# Fitting a minibinder to a mango pectinesterase inhibitor

How can a small protein grip a helical surface where acidic side chains surround aromatic rings and small polar groups? Binding can strip water from these groups, a cost that new interactions must repay. The target here is pectinesterase inhibitor 7-like from Mangifera indica, and the binder has 84 residues.

Target sequence: MNTGTSPTLFLLPVLFLFDHRLISALNINAMPSVDFIPSPRPGSQPLTKGSDFIRSSCKCTSYPDLCYASLKAYSSSIHEDPVELACVAIGVSLKKVKKMSSYLANLSRKGDIHSDPRASSALQDCVSLFGDVVDEIQDSLKQMHDLGSAGSSKERLRFLLSNVQTWMSAALTYQETCTDDFDDVADKPLKSDVINKCAYVKKLTSNALALVNDYAEKATS

Starting binder: MTLKELRKEIKELAEKVIEKHGKLSPEQEKATELAMNENVTPEEFQEAVQAVQKELEKFSKEQKRLLIALAKFYKELVKEAEEK

Computed backbone of the complex, before any changes:
Amino acid sequence: MNTGTSPTLFLLPVLFLFDHRLISALNINAMPSVDFIPSPRPGSQPLTKGSDFIRSSCKCTSYPDLCYASLKAYSSSIHEDPVELACVAIGVSLKKVKKMSSYLANLSRKGDIHSDPRASSALQDCVSLFGDVVDEIQDSLKQMHDLGSAGSSKERLRFLLSNVQTWMSAALTYQETCTDDFDDVADKPLKSDVINKCAYVKKLTSNALALVNDYAEKATS
Amino acid sequence: MTLKELRKEIKELAEKVIEKHGKLSPEQEKATELAMNENVTPEEFQEAVQAVQKELEKFSKEQKRLLIALAKFYKELVKEAEEK
């Protein structure tokens, strides 16, 4: 019987966080002070519109369920703006890549890893590669924040977006190279943990790039 | 790294790709040739790098290393153009 665990089990913590936020919003409506005020408080957010926009936009990605789950909490900052959607997606990827970089660095310093030279060598290369991933994604986000410098020039806008596309695609290649370096490493829990964490972070980077690609096509065609 | 250092690295990595695969792909060859041109502009190189990035779903390790060096070269090329 093959009851392999799918990657979808790692999405439970994200979904749990969304449920926790909804529970918090419900508690506000139970306050007795509402009895003094005849009209409901206008604090509605266009979450259903923003959530629909995110879900629809995520259809262009290779991992649409992850795309939605990772971006849903930002619907009010996104405001149905495809540029802000891409910026938030890049930012989410950057946060996880930085955590992955710290994780790899910590593993590299542990003494037990040094007793396995193939694992130690692959890990040292991955630390270097993820430093480059952080740099590429940071520069991509900076470029996205500078799109306004194009003014009304579609040619300049296309060039700036092409930079983001090139650098985000390079970031994916760095992440793939890290996992490739583990090909010759023995199948121990450390290898599986690194590969699984890297695959998850790579999916976020891939989704962010797809959202940039979708915007670039619409804005410069 | 400087553009000069990156050109040397790209040449060495391209030789490793040829050693493993017998040749560069047309896209890899074009991008490598443009990187060796001392007068290449970011606009000229951007299209060539993107063509390499779209080329294969699965690169060998050697091809990935070459692409990484080409992407770093492009980033440095853009930086130098902005400083002028």

All structures and binding outcomes are computational predictions, not experimental measurements. Each step alters the current lead, initially the starting binder, and is compared with it. Residues belong to the binder unless marked as the target's.

## Step 1: tryptophan in place of Gln53, leucine in place of Lys75

Problem: Does this pair disrupt association with the target?

Solution: Yes, predicted association suffers. On helix 3, Trp53 trades a backbone hydrogen bond at target Thr166 for contacts with target Ser169, Ala170 and Thr173. On helix 4, Leu75 forfeits salt bridges to target Glu136 and Asp139. The binder shifts, and Gln50 loses its hydrogen bonds. Either substitution could be responsible.

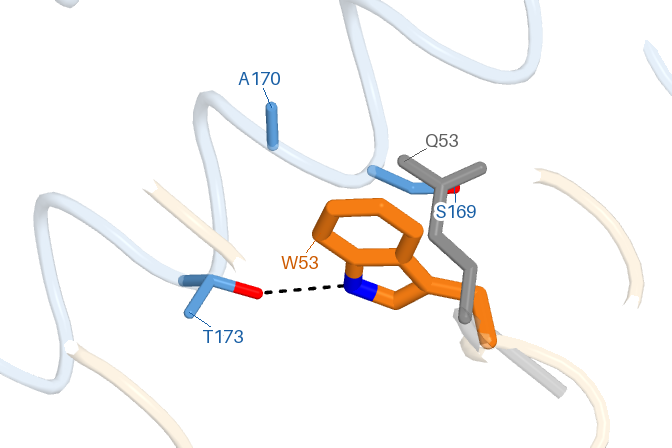
Tryptophan in place of Gln53 near target Ser169, Ala170 and Thr173, with the old binder overlaid (old side chain gray, new orange, target blue). Dashes in these pictures mark polar contacts in a single prediction; some don't hold up in repeat predictions, and the text doesn't count them.

## Step 2: glutamate in place of Ile68

Problem: Does glutamate here compromise recognition?

Solution: Yes, modelled recognition is compromised. On helix 4, Ile68 rests against target Thr173 and Tyr174. Glutamate hydrogen-bonds to target Thr177 but leaves Thr173, and tucking a negative charge against an acidic surface is probably costly.

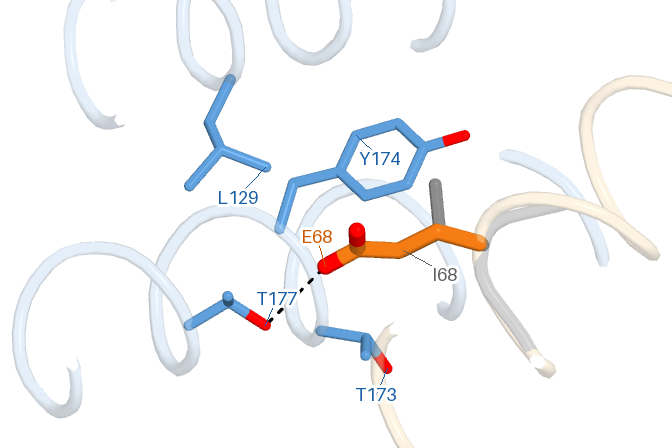
Glutamate in place of Ile68, overlaid on the old binder, near target Thr173, Tyr174 and Thr177.

## Step 3: methionine in place of Ile68, valine in place of Lys75

Problem: If you tried both, what would you anticipate for binding?

Solution: A large predicted decline. Met68 extends its packing to target Leu129 and Thr177, but Val75 retains only target Trp167. The lost salt bridges are a plausible cause, though untested alone.

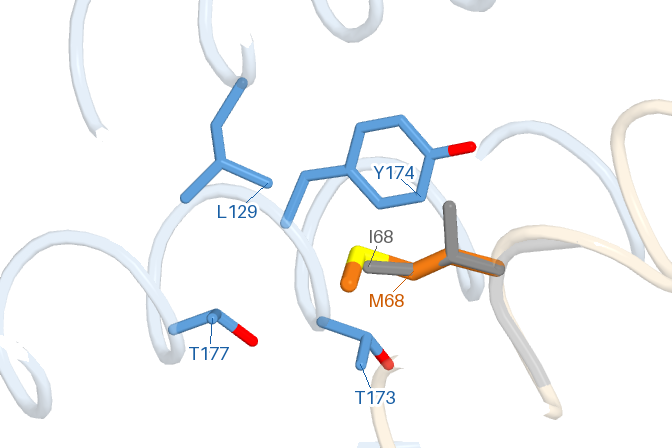
Methionine in place of Ile68, overlaid on the old binder, near target Leu129, Thr173, Tyr174 and Thr177.

## Step 4: glutamate in place of Gln46

Problem: If the binder carried this glutamate, would binding get stronger?

Solution: No, it is expected to weaken. From helix 3, Gln46 hydrogen-bonds to target Asn163 and the backbone of target Phe159. Glutamate engages only target Ser162, perhaps because it lacks the amide's hydrogen-bond donor.

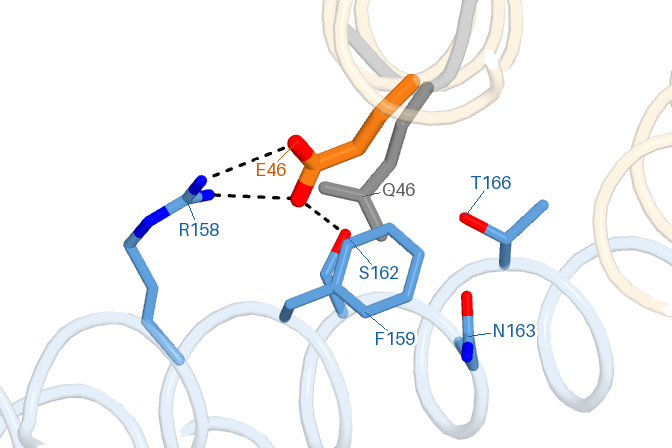
Glutamate in place of Gln46 near target Phe159, Ser162 and Asn163.

## Step 5: glutamine in place of Glu43

Problem: Would this substitution be worth keeping?

Solution: Not especially; computed binding barely changes. Either helix 3 side chain lies against target Phe159, suggesting that the charge matters little. Glu43 stays.

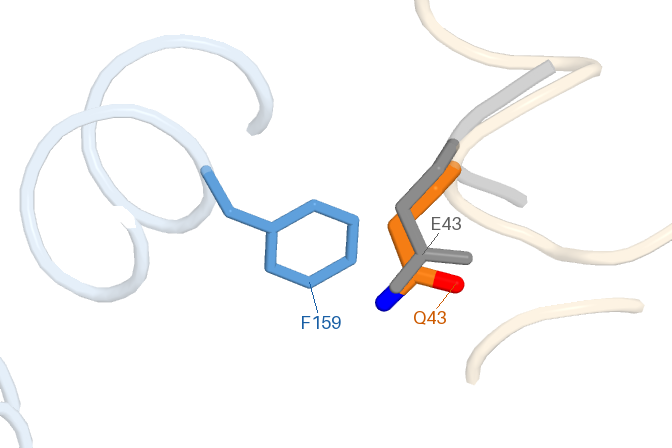
Glutamine in place of Glu43 beside target Phe159.

## Step 6: leucine in place of Gln53

Problem: Does leucine here disrupt association?

Solution: Yes, association is disrupted in the model. Leucine touches target Thr166 and Ser169 but cannot hydrogen-bond to the Thr166 backbone, a loss that may outweigh the added packing.

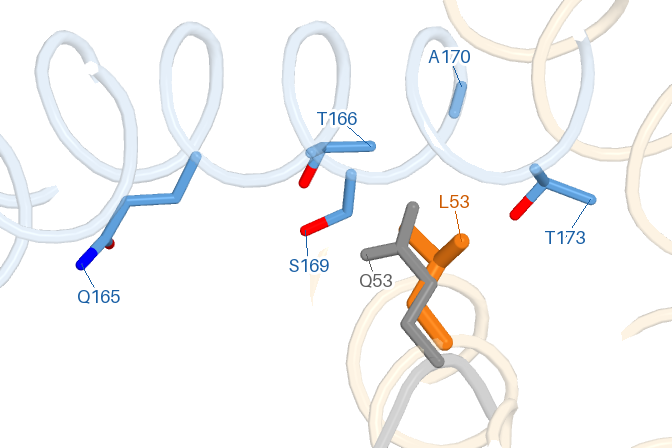
Leucine in place of Gln53 near target Thr166 and Ser169.

## Step 7: leucine in place of Val49

Problem: Does this substitution compromise recognition?

Solution: No, predicted recognition improves, and this becomes the current lead. Valine on helix 3 only grazes target Thr166, whereas the longer leucine settles against it. The binder shifts, bringing Leu56 onto target Leu172, Thr173 and Glu176. Better filling apparently outweighs the losses, including Gln46's backbone hydrogen bond.

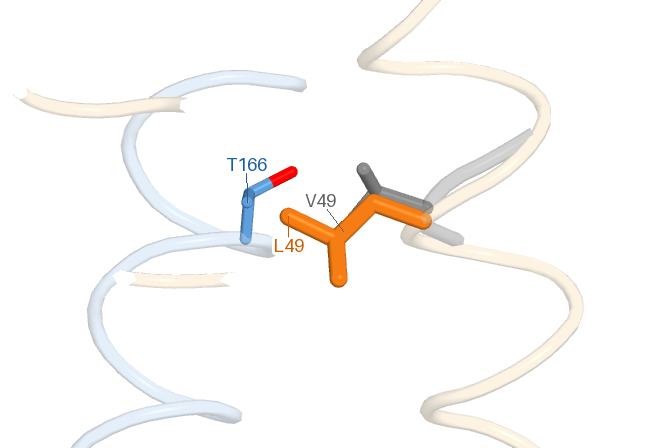
Leucine in place of Val49 beside target Thr166.

## Step 8: leucine in place of Arg65, glutamate in place of Lys75

Problem: What would you anticipate from this helix 4 pair?

Solution: A steep drop in predicted binding. Arg65's salt bridges to target Asp125 and Asp181 vanish, and leucine finds no lasting partner. Glu75 brings negative charge beside target Glu136 and Asp139, probably turning attraction into repulsion.

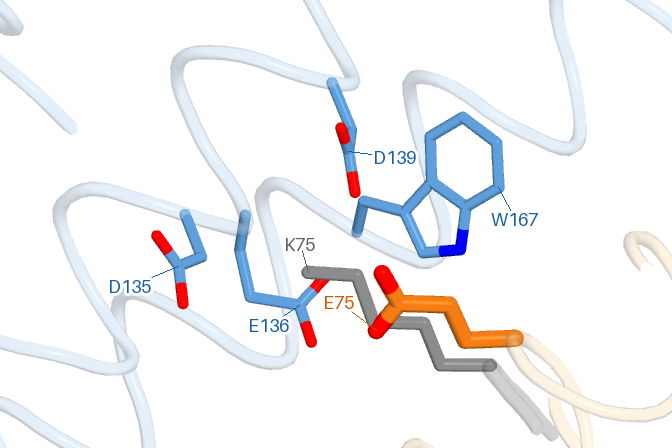
Glutamate in place of Lys75 near target Glu136, Asp139 and Trp167.

## Step 9: isoleucine in place of both Leu67 and Ala71

Problem: Would these helix 4 isoleucines strengthen binding?

Solution: No, it is predicted to weaken sharply. Ile71 gains packing against target Ala170, but positions 67 and 68 both lose target Thr173. Branching near the backbone may fit poorly here, though neither substitution is tested separately.

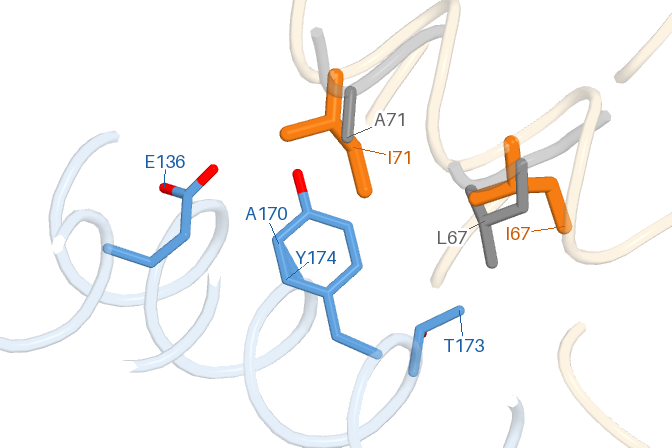
Isoleucine in place of Leu67 and Ala71 near target Ala170, Thr173 and Tyr174.

## Step 10: arginine in place of Leu56, leucine in place of Ile68

Problem: Would this pair be worth adopting?

Solution: Yes, modelled binding improves, and both enter the current lead. On helix 3, Arg56 keeps contact with target Leu172 and adds a salt bridge to target Glu176, despite the nearby positive charge of target Lys202. Leu68 still covers target Thr173 and Tyr174, and Gln46 regains its backbone bond. Credit cannot be divided between the two.

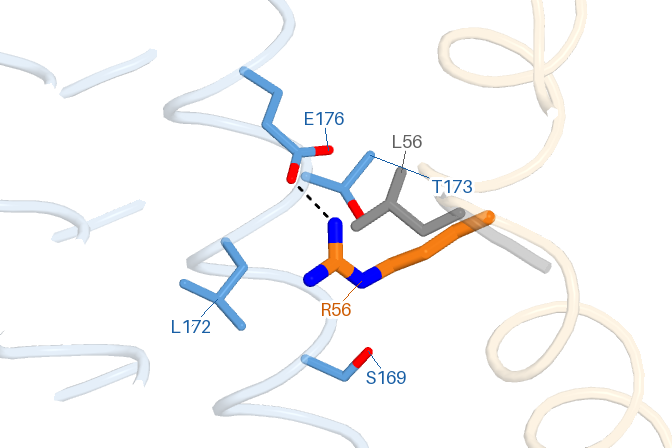
Arginine in place of Leu56 near target Leu172 and Glu176.

## Step 11: glutamine in place of Lys64

Problem: Does this helix 4 substitution disrupt association?

Solution: Yes, computed association weakens. Salt bridges to target Glu176 and Asp180 give way to hydrogen bonds with target Thr177 and Asp180, and Arg56 loses its salt bridge too. A neutral amide seems a poor substitute among these acids.

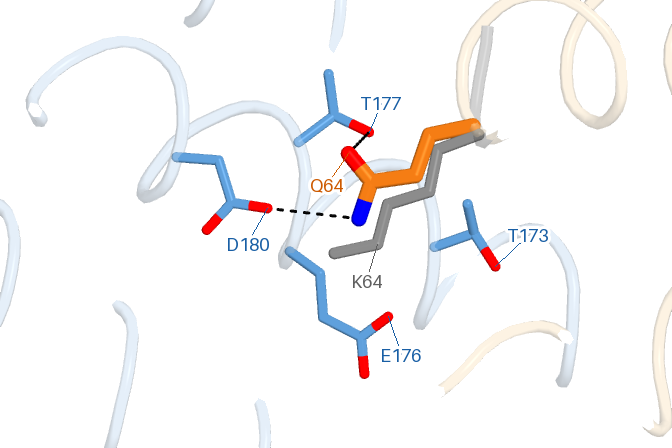
Glutamine in place of Lys64 near target Glu176, Thr177 and Asp180.

## Step 12: asparagine in place of Lys23, alanine in place of Gln46, lysine in place of Gln50, arginine in place of Lys75

Problem: Does this combination compromise recognition?

Solution: Yes, predicted recognition declines. Arg75 adds a salt bridge to target Asp135, Lys50 bonds to target Ser162 but leaves Thr166, and loop position 23 stays off the interface. Ala46 loses glutamine's hydrogen bonds, a likely but unproven cause.

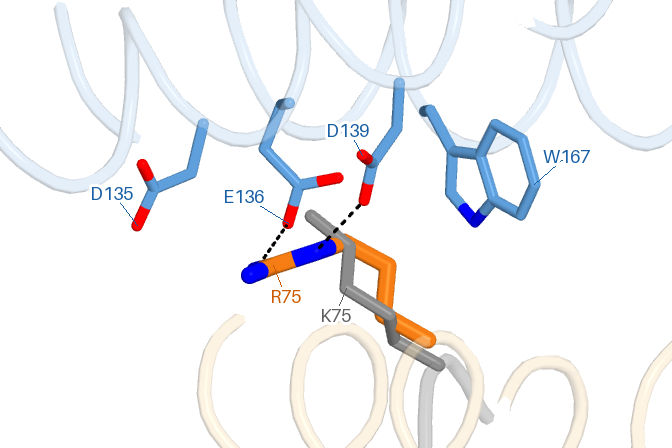
Arginine in place of Lys75 near target Asp135, Glu136 and Asp139.

## Step 13: arginine in place of Gln46, glutamine in place of Leu49, alanine in place of Gln53, threonine in place of Tyr74

Problem: If you tried these together, what would you anticipate?

Solution: A large decline in expected binding. Arg46 packs without hydrogen bonding, while Gln49 and Ala53 scarcely reach the target. On helix 4, Thr74 loses tyrosine's bond to target Asn163 and its packing against target Thr166 and Trp167. These losses probably add up.

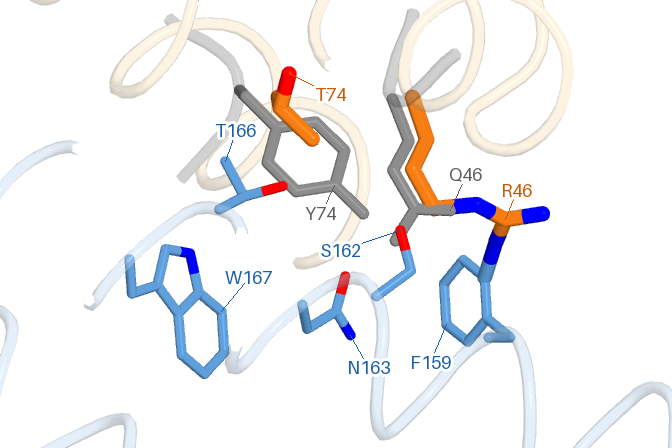
Arginine in place of Gln46 and threonine in place of Tyr74 near target Phe159, Asn163 and Trp167.

## Step 14: lysine in place of both Ile18 and Gln50, asparagine in place of Glu55, glycine in place of Ala69

Problem: With these substitutions, would binding get stronger?

Solution: Yes, it is predicted to strengthen, and all four join the current lead. Only Lys50, on helix 3, holds a steady target contact, exchanging a hydrogen bond to target Thr166 for one to Gln165 while still bonding Ser162. Lys64 loses its bridge to target Glu176. Lys50 may help, but it also appears in the unfavorable step 12, and the others could act indirectly.

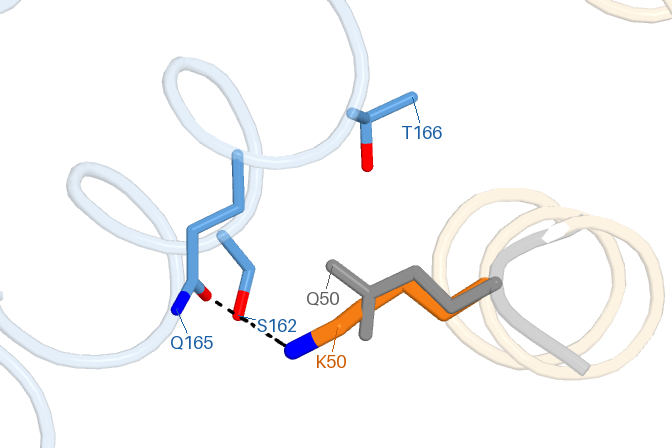
Lysine in place of Gln50 near target Ser162, Gln165 and Thr166.

## Step 15: tyrosine in place of Gln46

Problem: Would tyrosine here be worth keeping?

Solution: No, modelled binding falls steeply. The ring lies against target Phe159 and Ser162 but reproduces neither of glutamine's hydrogen bonds. Lys50 also loses its contacts, possibly displaced by the added bulk.

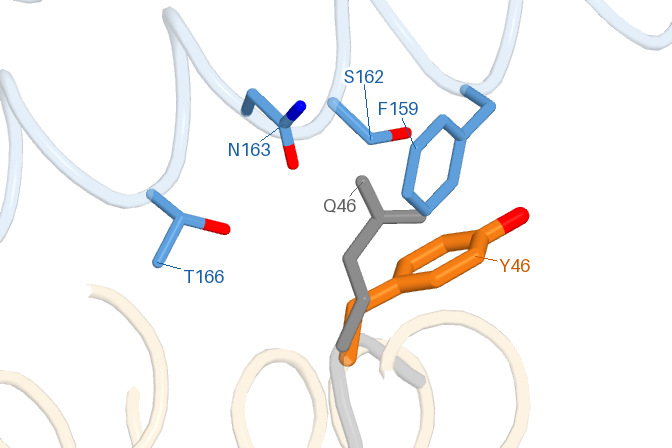
Tyrosine in place of Gln46 near target Phe159, Ser162 and Asn163.

## What does this target want from a binder?

The best design comes from step 14, with a confidently modelled interface and far better predicted binding than the start. It carries Lys18, Leu49, Lys50, Asn55, Arg56, Leu68 and Gly69.

Final binder: MTLKELRKEIKELAEKVKEKHGKLSPEQEKATELAMNENVTPEEFQEALKAVQKNREKFSKEQKRLLLGLAKFYKELVKEAEEK

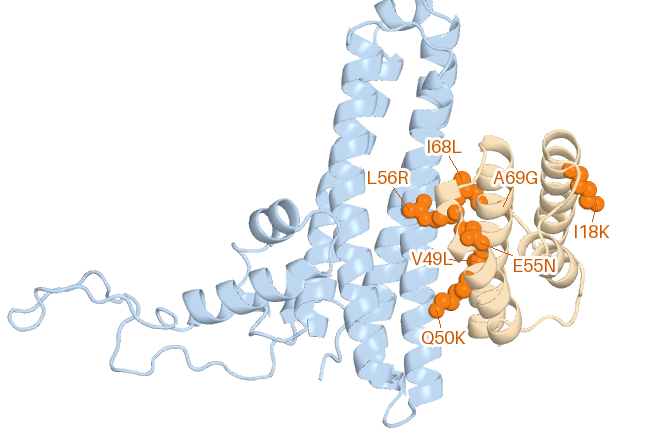
The final complex, with the target pale blue, the binder pale orange and substituted side chains as orange spheres.

Helices 3 and 4 carry the interface. The predictions favor positive side chains at 56, 64, 65 and 75, facing target Glu176, Asp180, Asp125/Asp181 and Glu136/Asp139 respectively. They favor leucine at 49 against target Thr166, and at 67 and 68 around target Thr173. Hydrogen bonding appears to suit Gln46, Lys50, Gln53 and Tyr74, although the evidence for positions 50, 56, 65, 67, 74 and 75 comes only from combined substitutions.

The predictions argue against placing negative charge beside the target's acids, removing the positive charges that pair with them, or trading the hydrogen bonds of Gln46 and Gln53 for bulk.